The target is a bacterial NAD(P)H-dependent oxidoreductase.

Target sequence: MKILGISGSIKSQKTITAVDTVLQAIKNKDESIETELISLGDYDIAYSDGRDYRDYEGDTNTVISKVMEADAFIIGTPVYQSSIPGVLKNLFDLLPKDAFIDKVVGIVTTAGSDKHFLMVESQLKPILNYMKAIIVPKYVFINEAFFLNDKIVSDDIEFRVKQLADDTVDVTEVVQELKKKREEEFDF

Starting minibinder sequence: NYEARIMLEVARRLRDAALERLGDPRDRQGLQDAFDEIREALGDPIDFDAFYDAWDRFSRIAAKAQ

Structure prediction before any mutation:
Amino acid sequence: MKILGISGSIKSQKTITAVDTVLQAIKNKDESIETELISLGDYDIAYSDGRDYRDYEGDTNTVISKVMEADAFIIGTPVYQSSIPGVLKNLFDLLPKDAFIDKVVGIVTTAGSDKHFLMVESQLKPILNYMKAIIVPKYVFINEAFFLNDKIVSDDIEFRVKQLADDTVDVTEVVQELKKKREEEFDF
Amino acid sequence: NYEARIMLEVARRLRDAALERLGDPRDRQGLQDAFDEIREALGDPIDFDAFYDAWDRFSRIAAKAQ
């Protein structure tokens, strides 16, 4: 099982911290799980121009390949202009529409205001549903006030992060079992 | 809907595992009730608000089995 953490912004250290905290909780649950964290700001990613995802090169191909190879994801995002950052939207535009079939997505978000609590439901989840992701229903919303020196300083948030990690692993294990059973029953 | 069928089967397997470890009759009943609400919400059309609320209750009870 490989779980890819994606920090979906150029420079949000709080978002990187949030994703890393969930990945550490996953490792604490099961240290045999392969985890990797990528921040989209660390890559020189091309804008989508509508070509086939296999035709991109360099860092764009590297990031696309990491997404296509993972079994599950922790997608972390700040709220920018009441939505997801442009770089995260562009990542989705680079992928085939079925990129998340039989893949599990857990979500963590950071924002400067609680008034943005609906962004995930109204903006991010519709994209992932269209792309056929299996979304962990409960996501973690972190107000930026609960960071001190870019570290999470709330026991309640730490508890919710552990729940997200546990749910992501548990959902992914069942999805992989069902996928394996379907492939074994492939008999014409 | 394929994703809804997957999530229902996930919830069923998690329920069954938690019921093997939960002793409190109120927790056992609460888990079953939350599962039934998940199943009803994953109908046609899907009631996403009911689904997310039911999953939250389900997950909190299931966590007690760990």
């Amino acid at each position: 099982m490989k779980i890819l953490g994606i920090s979906g912004s150029i420079k949000s250290q709080k978002t990187i911290t949030a994703v890393d905290t969930v990945l550490q909780a996953i490792k604490n649950k099961d240290e045999s799980i392969e985890t990797e964290l990528i921040s989209l700001g660390d890559y020189d990613i091309a804008y989508s121009d509508g070509r086939d995802y296999r035709d991109y090169e360099g860092d764009t191909n590297t990031v696309i390949s990491k997404v296509m190879e993972a079994d599950a994801f922790i997608i972390g995002t700040p709220v920018y202009q009441s939505s997801i950052p442009g770089v995260l939207k562009n990542l989705f535009d680079l992928l085939p529409k079925d990129a998340f079939i039989d893949k599990v997505v857990g979500i963590v978000t950071t924002a400067g205001s609680d008034k943005h609590f609906l962004m995930v439901e109204s903006q991010l989840k519709p994209i992932l549903n269209y792309m056929k992701a299996i979304i962990v229903p409960k996501y973690v919303f972190i107000n930026e006030a609960f960071f001190l020196n870019d570290k999470i300083v709330s026991d309640d948030i730490e508890f919710r992060v552990k729940q997200l990690a546990d749910d992501t692993v548990d959902v992914t294990e069942v999805v992989q079992e069902l996928k394996k059973k379907r492939e074994e029953e492939f008999d014409f | 809907n394929y994703e809804a069928r997957i999530m229902l089967e996930v919830a069923r397997r998690l329920r069954d595992a938690a019921l093997e470890r939960l002793g409190d009759p109120r927790d056992r009943q609460g888990l079953q009730d939350a599962f039934d609400e998940i199943r009803e919400a994953l109908g046609d059309p899907i009631d996403f608000d009911a689904f997310y609320d039911a999953w939250d209750r389900f997950s909190r009870i299931a966590a007690k089995a760990q």

All structures and outcomes described here are computed predictions about the interface, not laboratory measurements.

The first trial, E3L, replaces Glu3 in the binder's first helix, where it rests against target Lys132. The replacement is expected to reduce affinity, so the starting design remains the current lead. Leu3 still touches Lys132, which suggests that the glutamate's negative charge suits this lysine better than nonpolar contact alone.

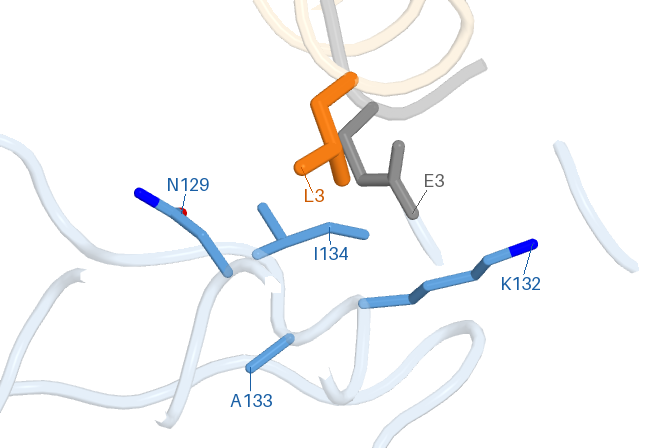
E3L is shown with the old side chain in gray, the new one in orange, and target Asn129, Lys132, Ala133 and Ile134 in blue. The close-ups each come from a single predicted structure, whose polar contacts are dashed; the text follows the consensus of the predictions, so the two can differ.

In the binder's third helix, W55E replaces a tryptophan that lies against target Pro137 and Val171. The calculation disfavors it. Glu55 forms a salt bridge with target Lys138, while binder Asp56 loses its packing against that lysine. Binder Arg5 and Ile6 gain contacts with target Leu178 and Val174, respectively, but the additions apparently do not make up for the loss of a large ring over nonpolar surface.

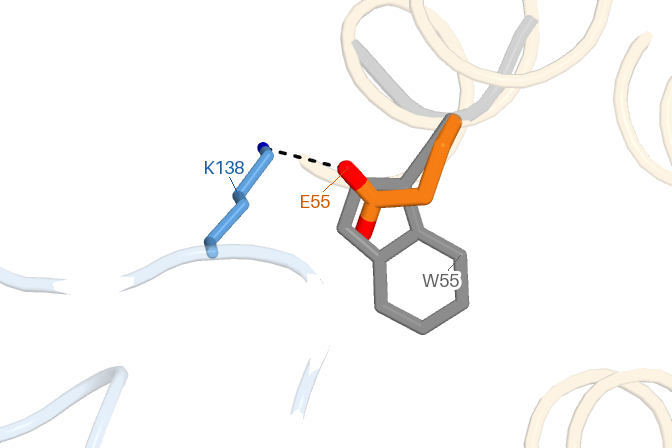
W55E is shown near target Lys138, with the earlier binder overlaid on the new pose.

R13S shortens binder Arg13, a first-helix residue that touches target Val174 and forms a salt bridge with Glu177. Predicted affinity is essentially unchanged, and the current lead is retained. Ser13 keeps the Val174 contact without the salt bridge, and binder Tyr52 gains a hydrogen bond to target Glu121. The charge pair may contribute little, or the new bond may offset its loss.

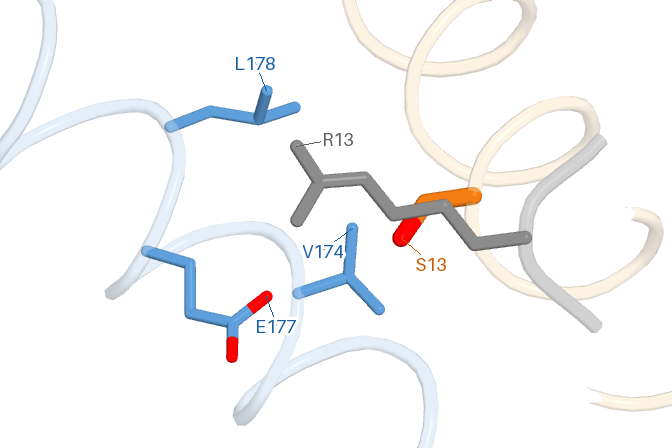
R13S is shown with target Val174, Glu177 and Leu178.

The next trial, M7L, alters a methionine in the binder's first helix that contacts target Pro137. It is strongly disfavored by the calculation. The variant cannot be placed reliably on the target, so the contacts of Leu7 are unknown. One possibility is that the flexible, unbranched methionine fits a space that branched leucine cannot.

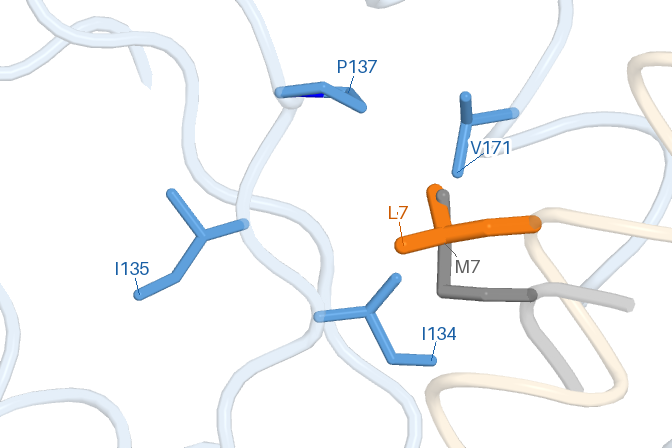
M7L is shown with target Ile134, Ile135, Pro137 and Val171.

R13H returns to the binder arginine that meets target Val174 and Glu177. The calculation has no clear preference, and the replacement is not carried forward. Like serine, His13 retains the Val174 contact and gives up the salt bridge, while binder Tyr52 again hydrogen-bonds to target Glu121. The pairing with Glu177 thus appears dispensable.

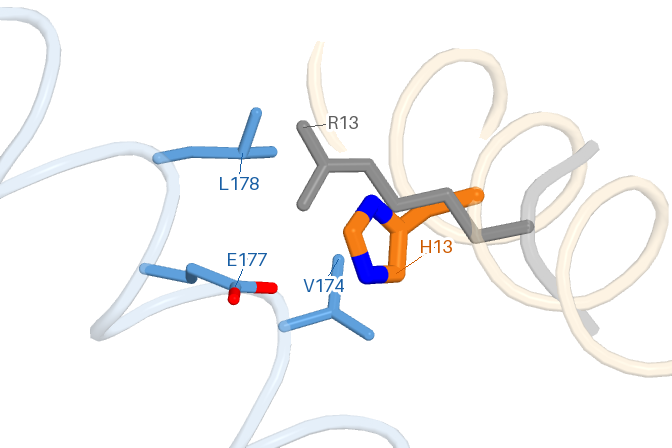
R13H is shown beside target Val174, Glu177 and Leu178.

Y52F removes the hydroxyl from binder Tyr52, a third-helix residue that sits against target Pro137. This is expected to reduce affinity sharply. No dependable binding arrangement emerges, and the Pro137 contact alone does not explain the result, since phenylalanine keeps the ring. The hydrogen bond seen in the position 13 variants hints that the hydroxyl can reach useful polar partners.

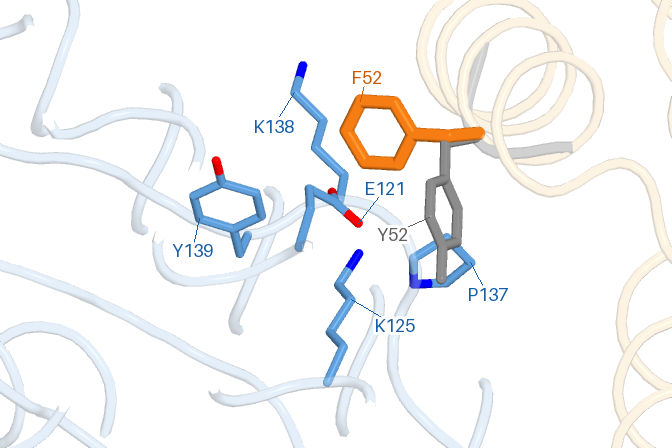
Y52F is overlaid on the earlier design's pose, with target Glu121, Lys125, Pro137, Lys138 and Tyr139.

With R13L, a nonpolar side chain takes the place of binder Arg13 next to target Val174 and Glu177. The calculation strongly disfavors this variant and leaves its placement uncertain. Loss of the salt bridge is an insufficient explanation, because serine and histidine both do without it. The position may prefer a polar residue, although no contacts are available to support that inference.

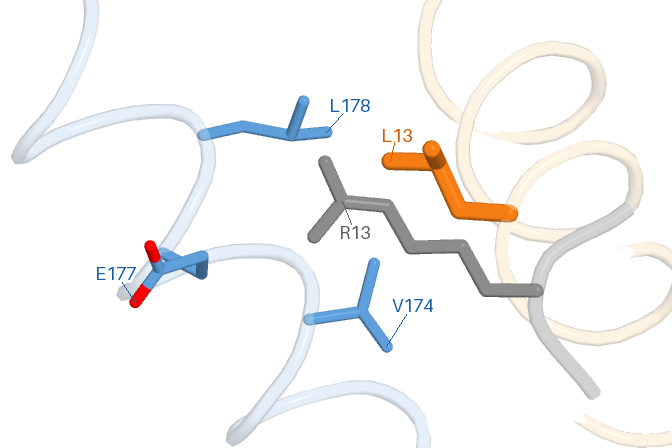
R13L is shown with target Val174, Glu177 and Leu178.

F51V puts a smaller side chain at binder Phe51, which contacts target Pro137 from the third helix. A reduction in affinity is expected. Val51 has no consistent contact with the target, and the binder adopts a different pose. The phenyl ring probably provides the reach needed to seat this helix against the proline.

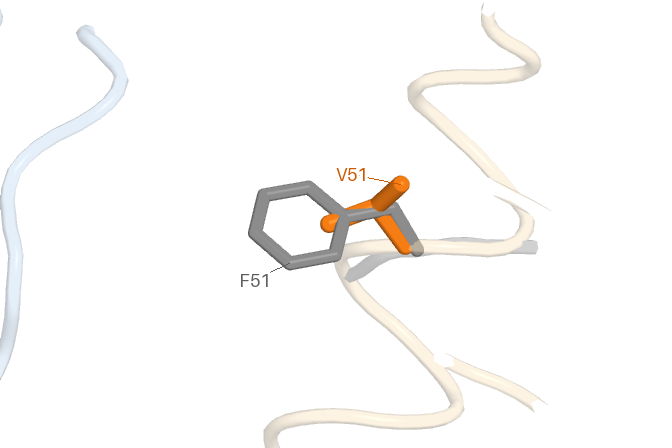
F51V is shown with the earlier binder overlaid on the new pose and no target residue near enough to draw.

Near the start of the binder's first helix, Y2L replaces a tyrosine that hydrogen-bonds to target Asp102. The replacement is disfavored by the calculation. Leu2 only grazes target Leu178, and binder Asp56 no longer packs against target Lys138. Leucine's side chain cannot donate a hydrogen bond and seems to offer too little packing in exchange.

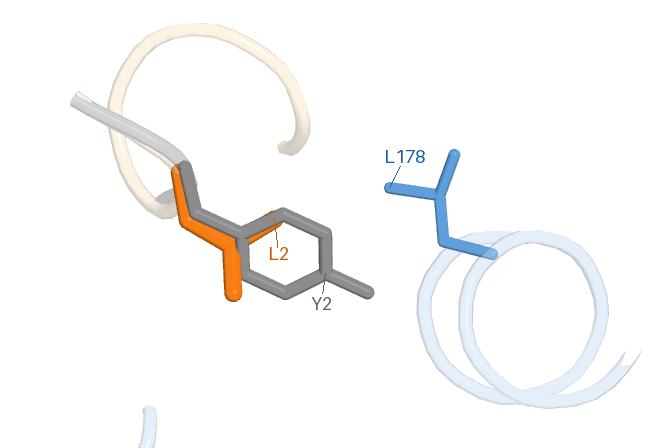
Y2L is shown near target Leu178, with the earlier binder overlaid on the new pose.

D56G removes the side chain of binder Asp56, which lies against target Lys138 and forms a salt bridge with it. The change is expected to reduce affinity. Gly56 makes no lasting contact with the target. The lost charge pair may be responsible, and glycine's flexibility could also destabilize the third helix.

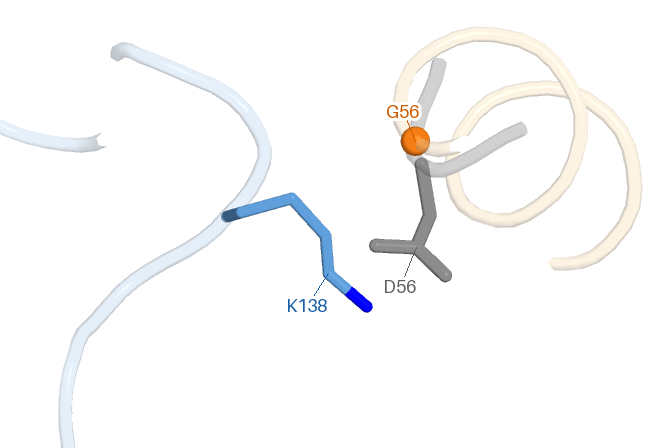
D56G is shown beside target Lys138.

Y2W, again made in the starting design, exchanges the binder tyrosine bonded to target Asp102 for tryptophan. The calculation favors it, and this variant becomes the current lead. Trp2 preserves the hydrogen bond and also lies against target Leu178, Lys179 and Arg182. Its indole combines a hydrogen-bond donor with a broad face, which likely outweighs the packing lost between binder Ile6 and target Ile134 and between binder Asp56 and target Lys138.

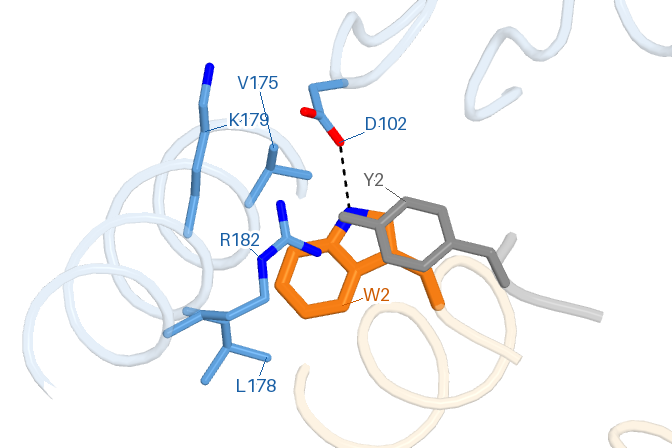
Y2W is shown with target Asp102, Val175, Leu178, Lys179 and Arg182.

E3Y changes the neighboring binder residue, Glu3, which in the current lead only brushes target Ile135. It is expected to enhance affinity greatly and is carried forward, giving Y2W+E3Y. Tyr3 rests on target Ile134 and hydrogen-bonds to the backbone of Ile135. Binder Ile6 regains its Ile134 contact, and binder Tyr52 and Trp55 form hydrogen bonds to target Lys125 and Asp167, respectively. Unlike the leucine tried earlier, tyrosine offers both a ring and a polar tip to this target loop, which may settle the wider interface.

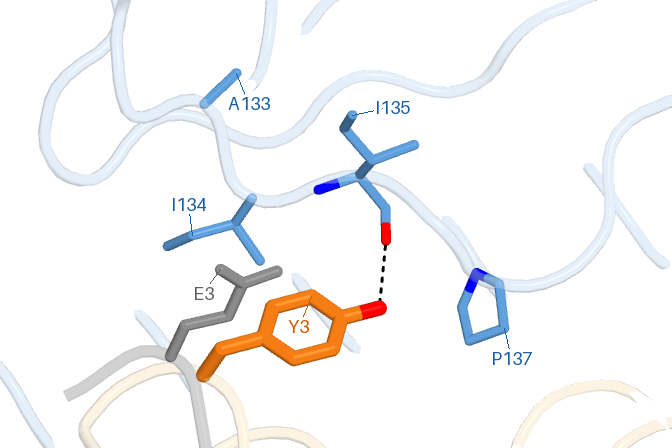
E3Y is shown with target Ala133, Ile134, Ile135 and Pro137.

V10M lengthens binder Val10, a first-helix residue nestled against Asp170, Val171 and Val174 on a target helix. A large reduction in affinity is predicted. Met10 touches target Asp167, Asp170 and Val171 but leaves Val174. Binder Glu9 gains contact with target Leu178, while binder Trp55 loses its hydrogen bond to Asp167. The longer side chain may crowd a site that compact valine already fills.

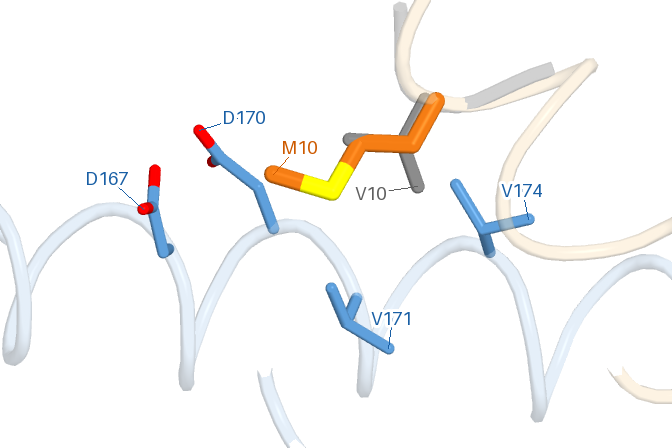
V10M is shown with target Asp167, Asp170, Val171 and Val174.

W55Y places a different aromatic residue at binder Trp55, which now contacts target Pro137 and Lys138 and hydrogen-bonds to Asp167. The calculation strongly disfavors the exchange. Tyr55 bonds instead to the backbone of target Ile135, and the pose shifts. The binder's first helix picks up contacts with target Lys132, Leu178 and Lys181, but binder Trp2 loses its hold on Asp102, Leu178 and Lys179. Tyrosine's differently placed donor may draw the binder out of register.

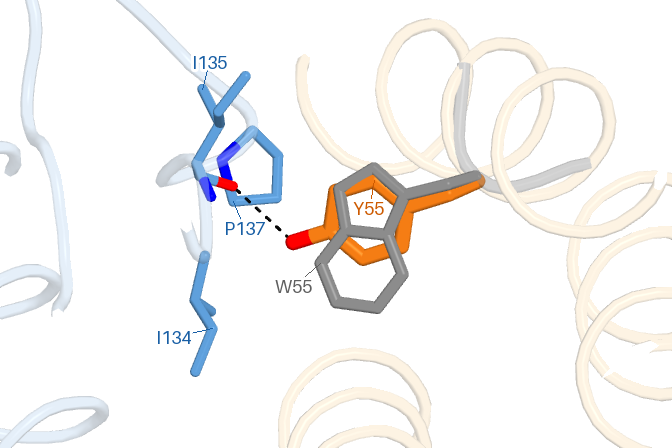
W55Y is shown with target Ile134, Ile135 and Pro137, with the earlier binder overlaid on the new pose.

W55M substitutes a flexible chain for the same binder tryptophan beside target Pro137, Lys138 and Asp167. This replacement is expected to reduce affinity greatly. Met55 finds no stable partner on the target, and binder Ala63 loses contact with target Phe159. Methionine probably falls short because it supplies neither the indole's broad surface nor its hydrogen-bond donor.

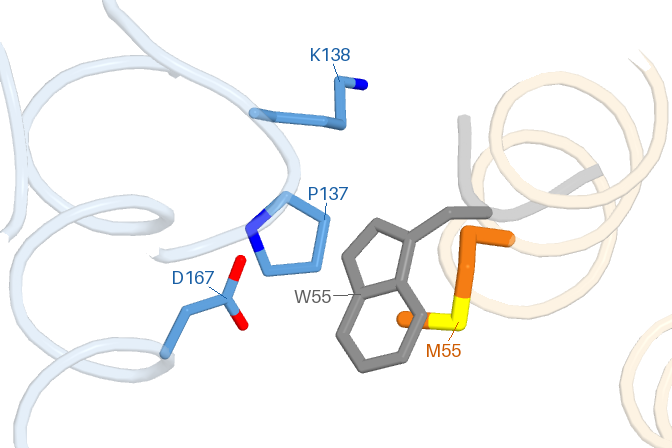
W55M is shown with target Pro137, Lys138 and Asp167.

L14R introduces a positive charge at binder Leu14, a first-helix residue in marginal contact with target Asp170. It is favored by the calculation, making Y2W+E3Y+L14R the current lead. Arg14 lies along target Asp167 and Asp170, forms salt bridges with both, and hydrogen-bonds to the backbone of Asp166. Binder Arg60 gains contact with target Phe159, while target Lys138 loses its contact with binder Trp55 and its salt bridge with binder Asp56. The match between a long cationic side chain and this acidic patch likely outweighs those losses.

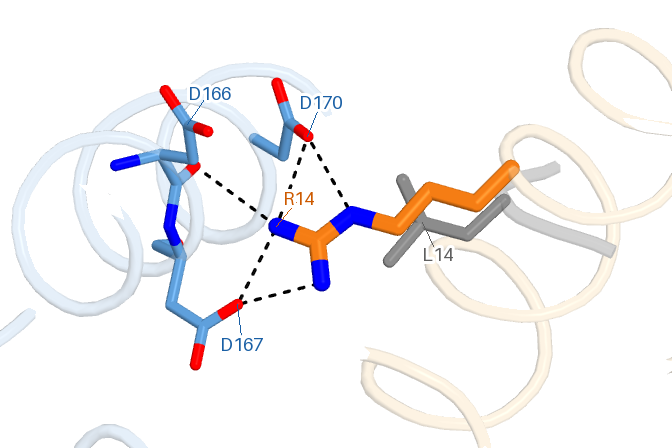
L14R is shown with target Asp166, Asp167 and Asp170.

W55M is then tested in this background, where binder Trp55 rests against target Pro137 and Asp167 and hydrogen-bonds to the latter. The calculation disfavors the replacement. Met55 touches Pro137 this time, and binder Asp56 recovers its salt bridge with target Lys138. However, the hydrogen bond is gone, binder Arg14 no longer packs against Asp167, and binder Arg60 and Ala63 leave target Phe159. Methionine appears to reproduce only part of the tryptophan's role.

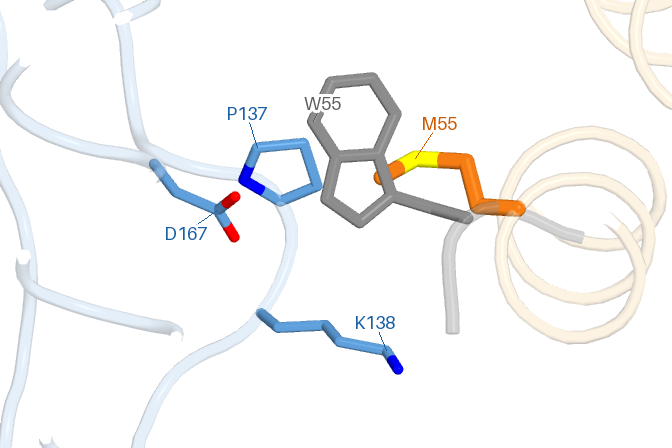
W55M is shown beside target Pro137, Lys138 and Asp167.

R60T shortens binder Arg60, which reaches target Phe159 from the third helix. Affinity is expected to stay about the same, and the current lead keeps its arginine. Thr60 has no persistent target contact, while binder Asp56 gains packing against target Lys138. The arginine's contact with Phe159 seems to be minor or readily offset.

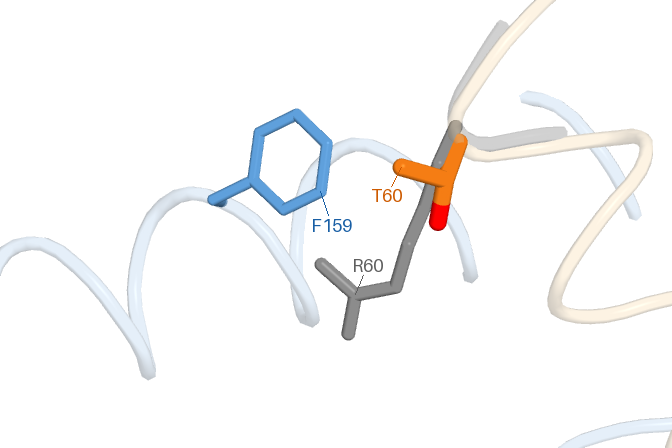
R60T is shown with target Phe159.

The best design overall is Y2W+E3Y+L14R, which is strongly favored over the starting design by the calculation and has a confidently predicted interface.

Final sequence: NWYARIMLEVARRRRDAALERLGDPRDRQGLQDAFDEIREALGDPIDFDAFYDAWDRFSRIAAKAQ

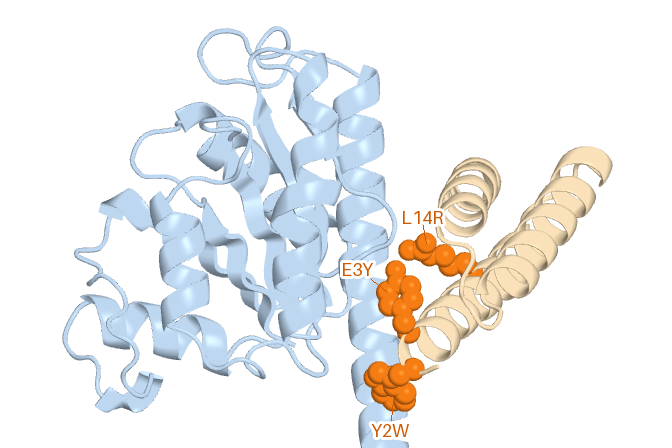
The whole final complex is shown with the target in pale blue, the binder in pale orange, and the side chains of Y2W+E3Y+L14R as orange spheres.

Against this target, the predictions favor a binder that covers the nonpolar surface formed by target Ile134, Pro137, Val171, Val174 and Leu178 and makes polar bonds around it. On the binder's first helix, positions 2 and 3 do best with aromatic hydrogen-bond donors: tryptophan toward target Asp102 and the helix bearing Leu178, and tyrosine toward the Ile135 backbone. Methionine is preferred at binder position 7, compact valine at 10, and arginine at 14, facing target Asp167 and Asp170. On the third helix, binder Phe51, Tyr52 and Trp55 gather around target Pro137, with the tyrosine also bonding to target Lys125 and the tryptophan to Asp167.

The predictions disfavor leucine at binder positions 2, 3, 7 and 13, the longer methionine at 10, the smaller valine at 51, loss of the hydroxyl at 52, glycine at 56, and every tested alternative to Trp55. They leave more freedom at binder positions 13 and 60, where the smaller polar residues tried can stand in for arginine with little change in expected affinity.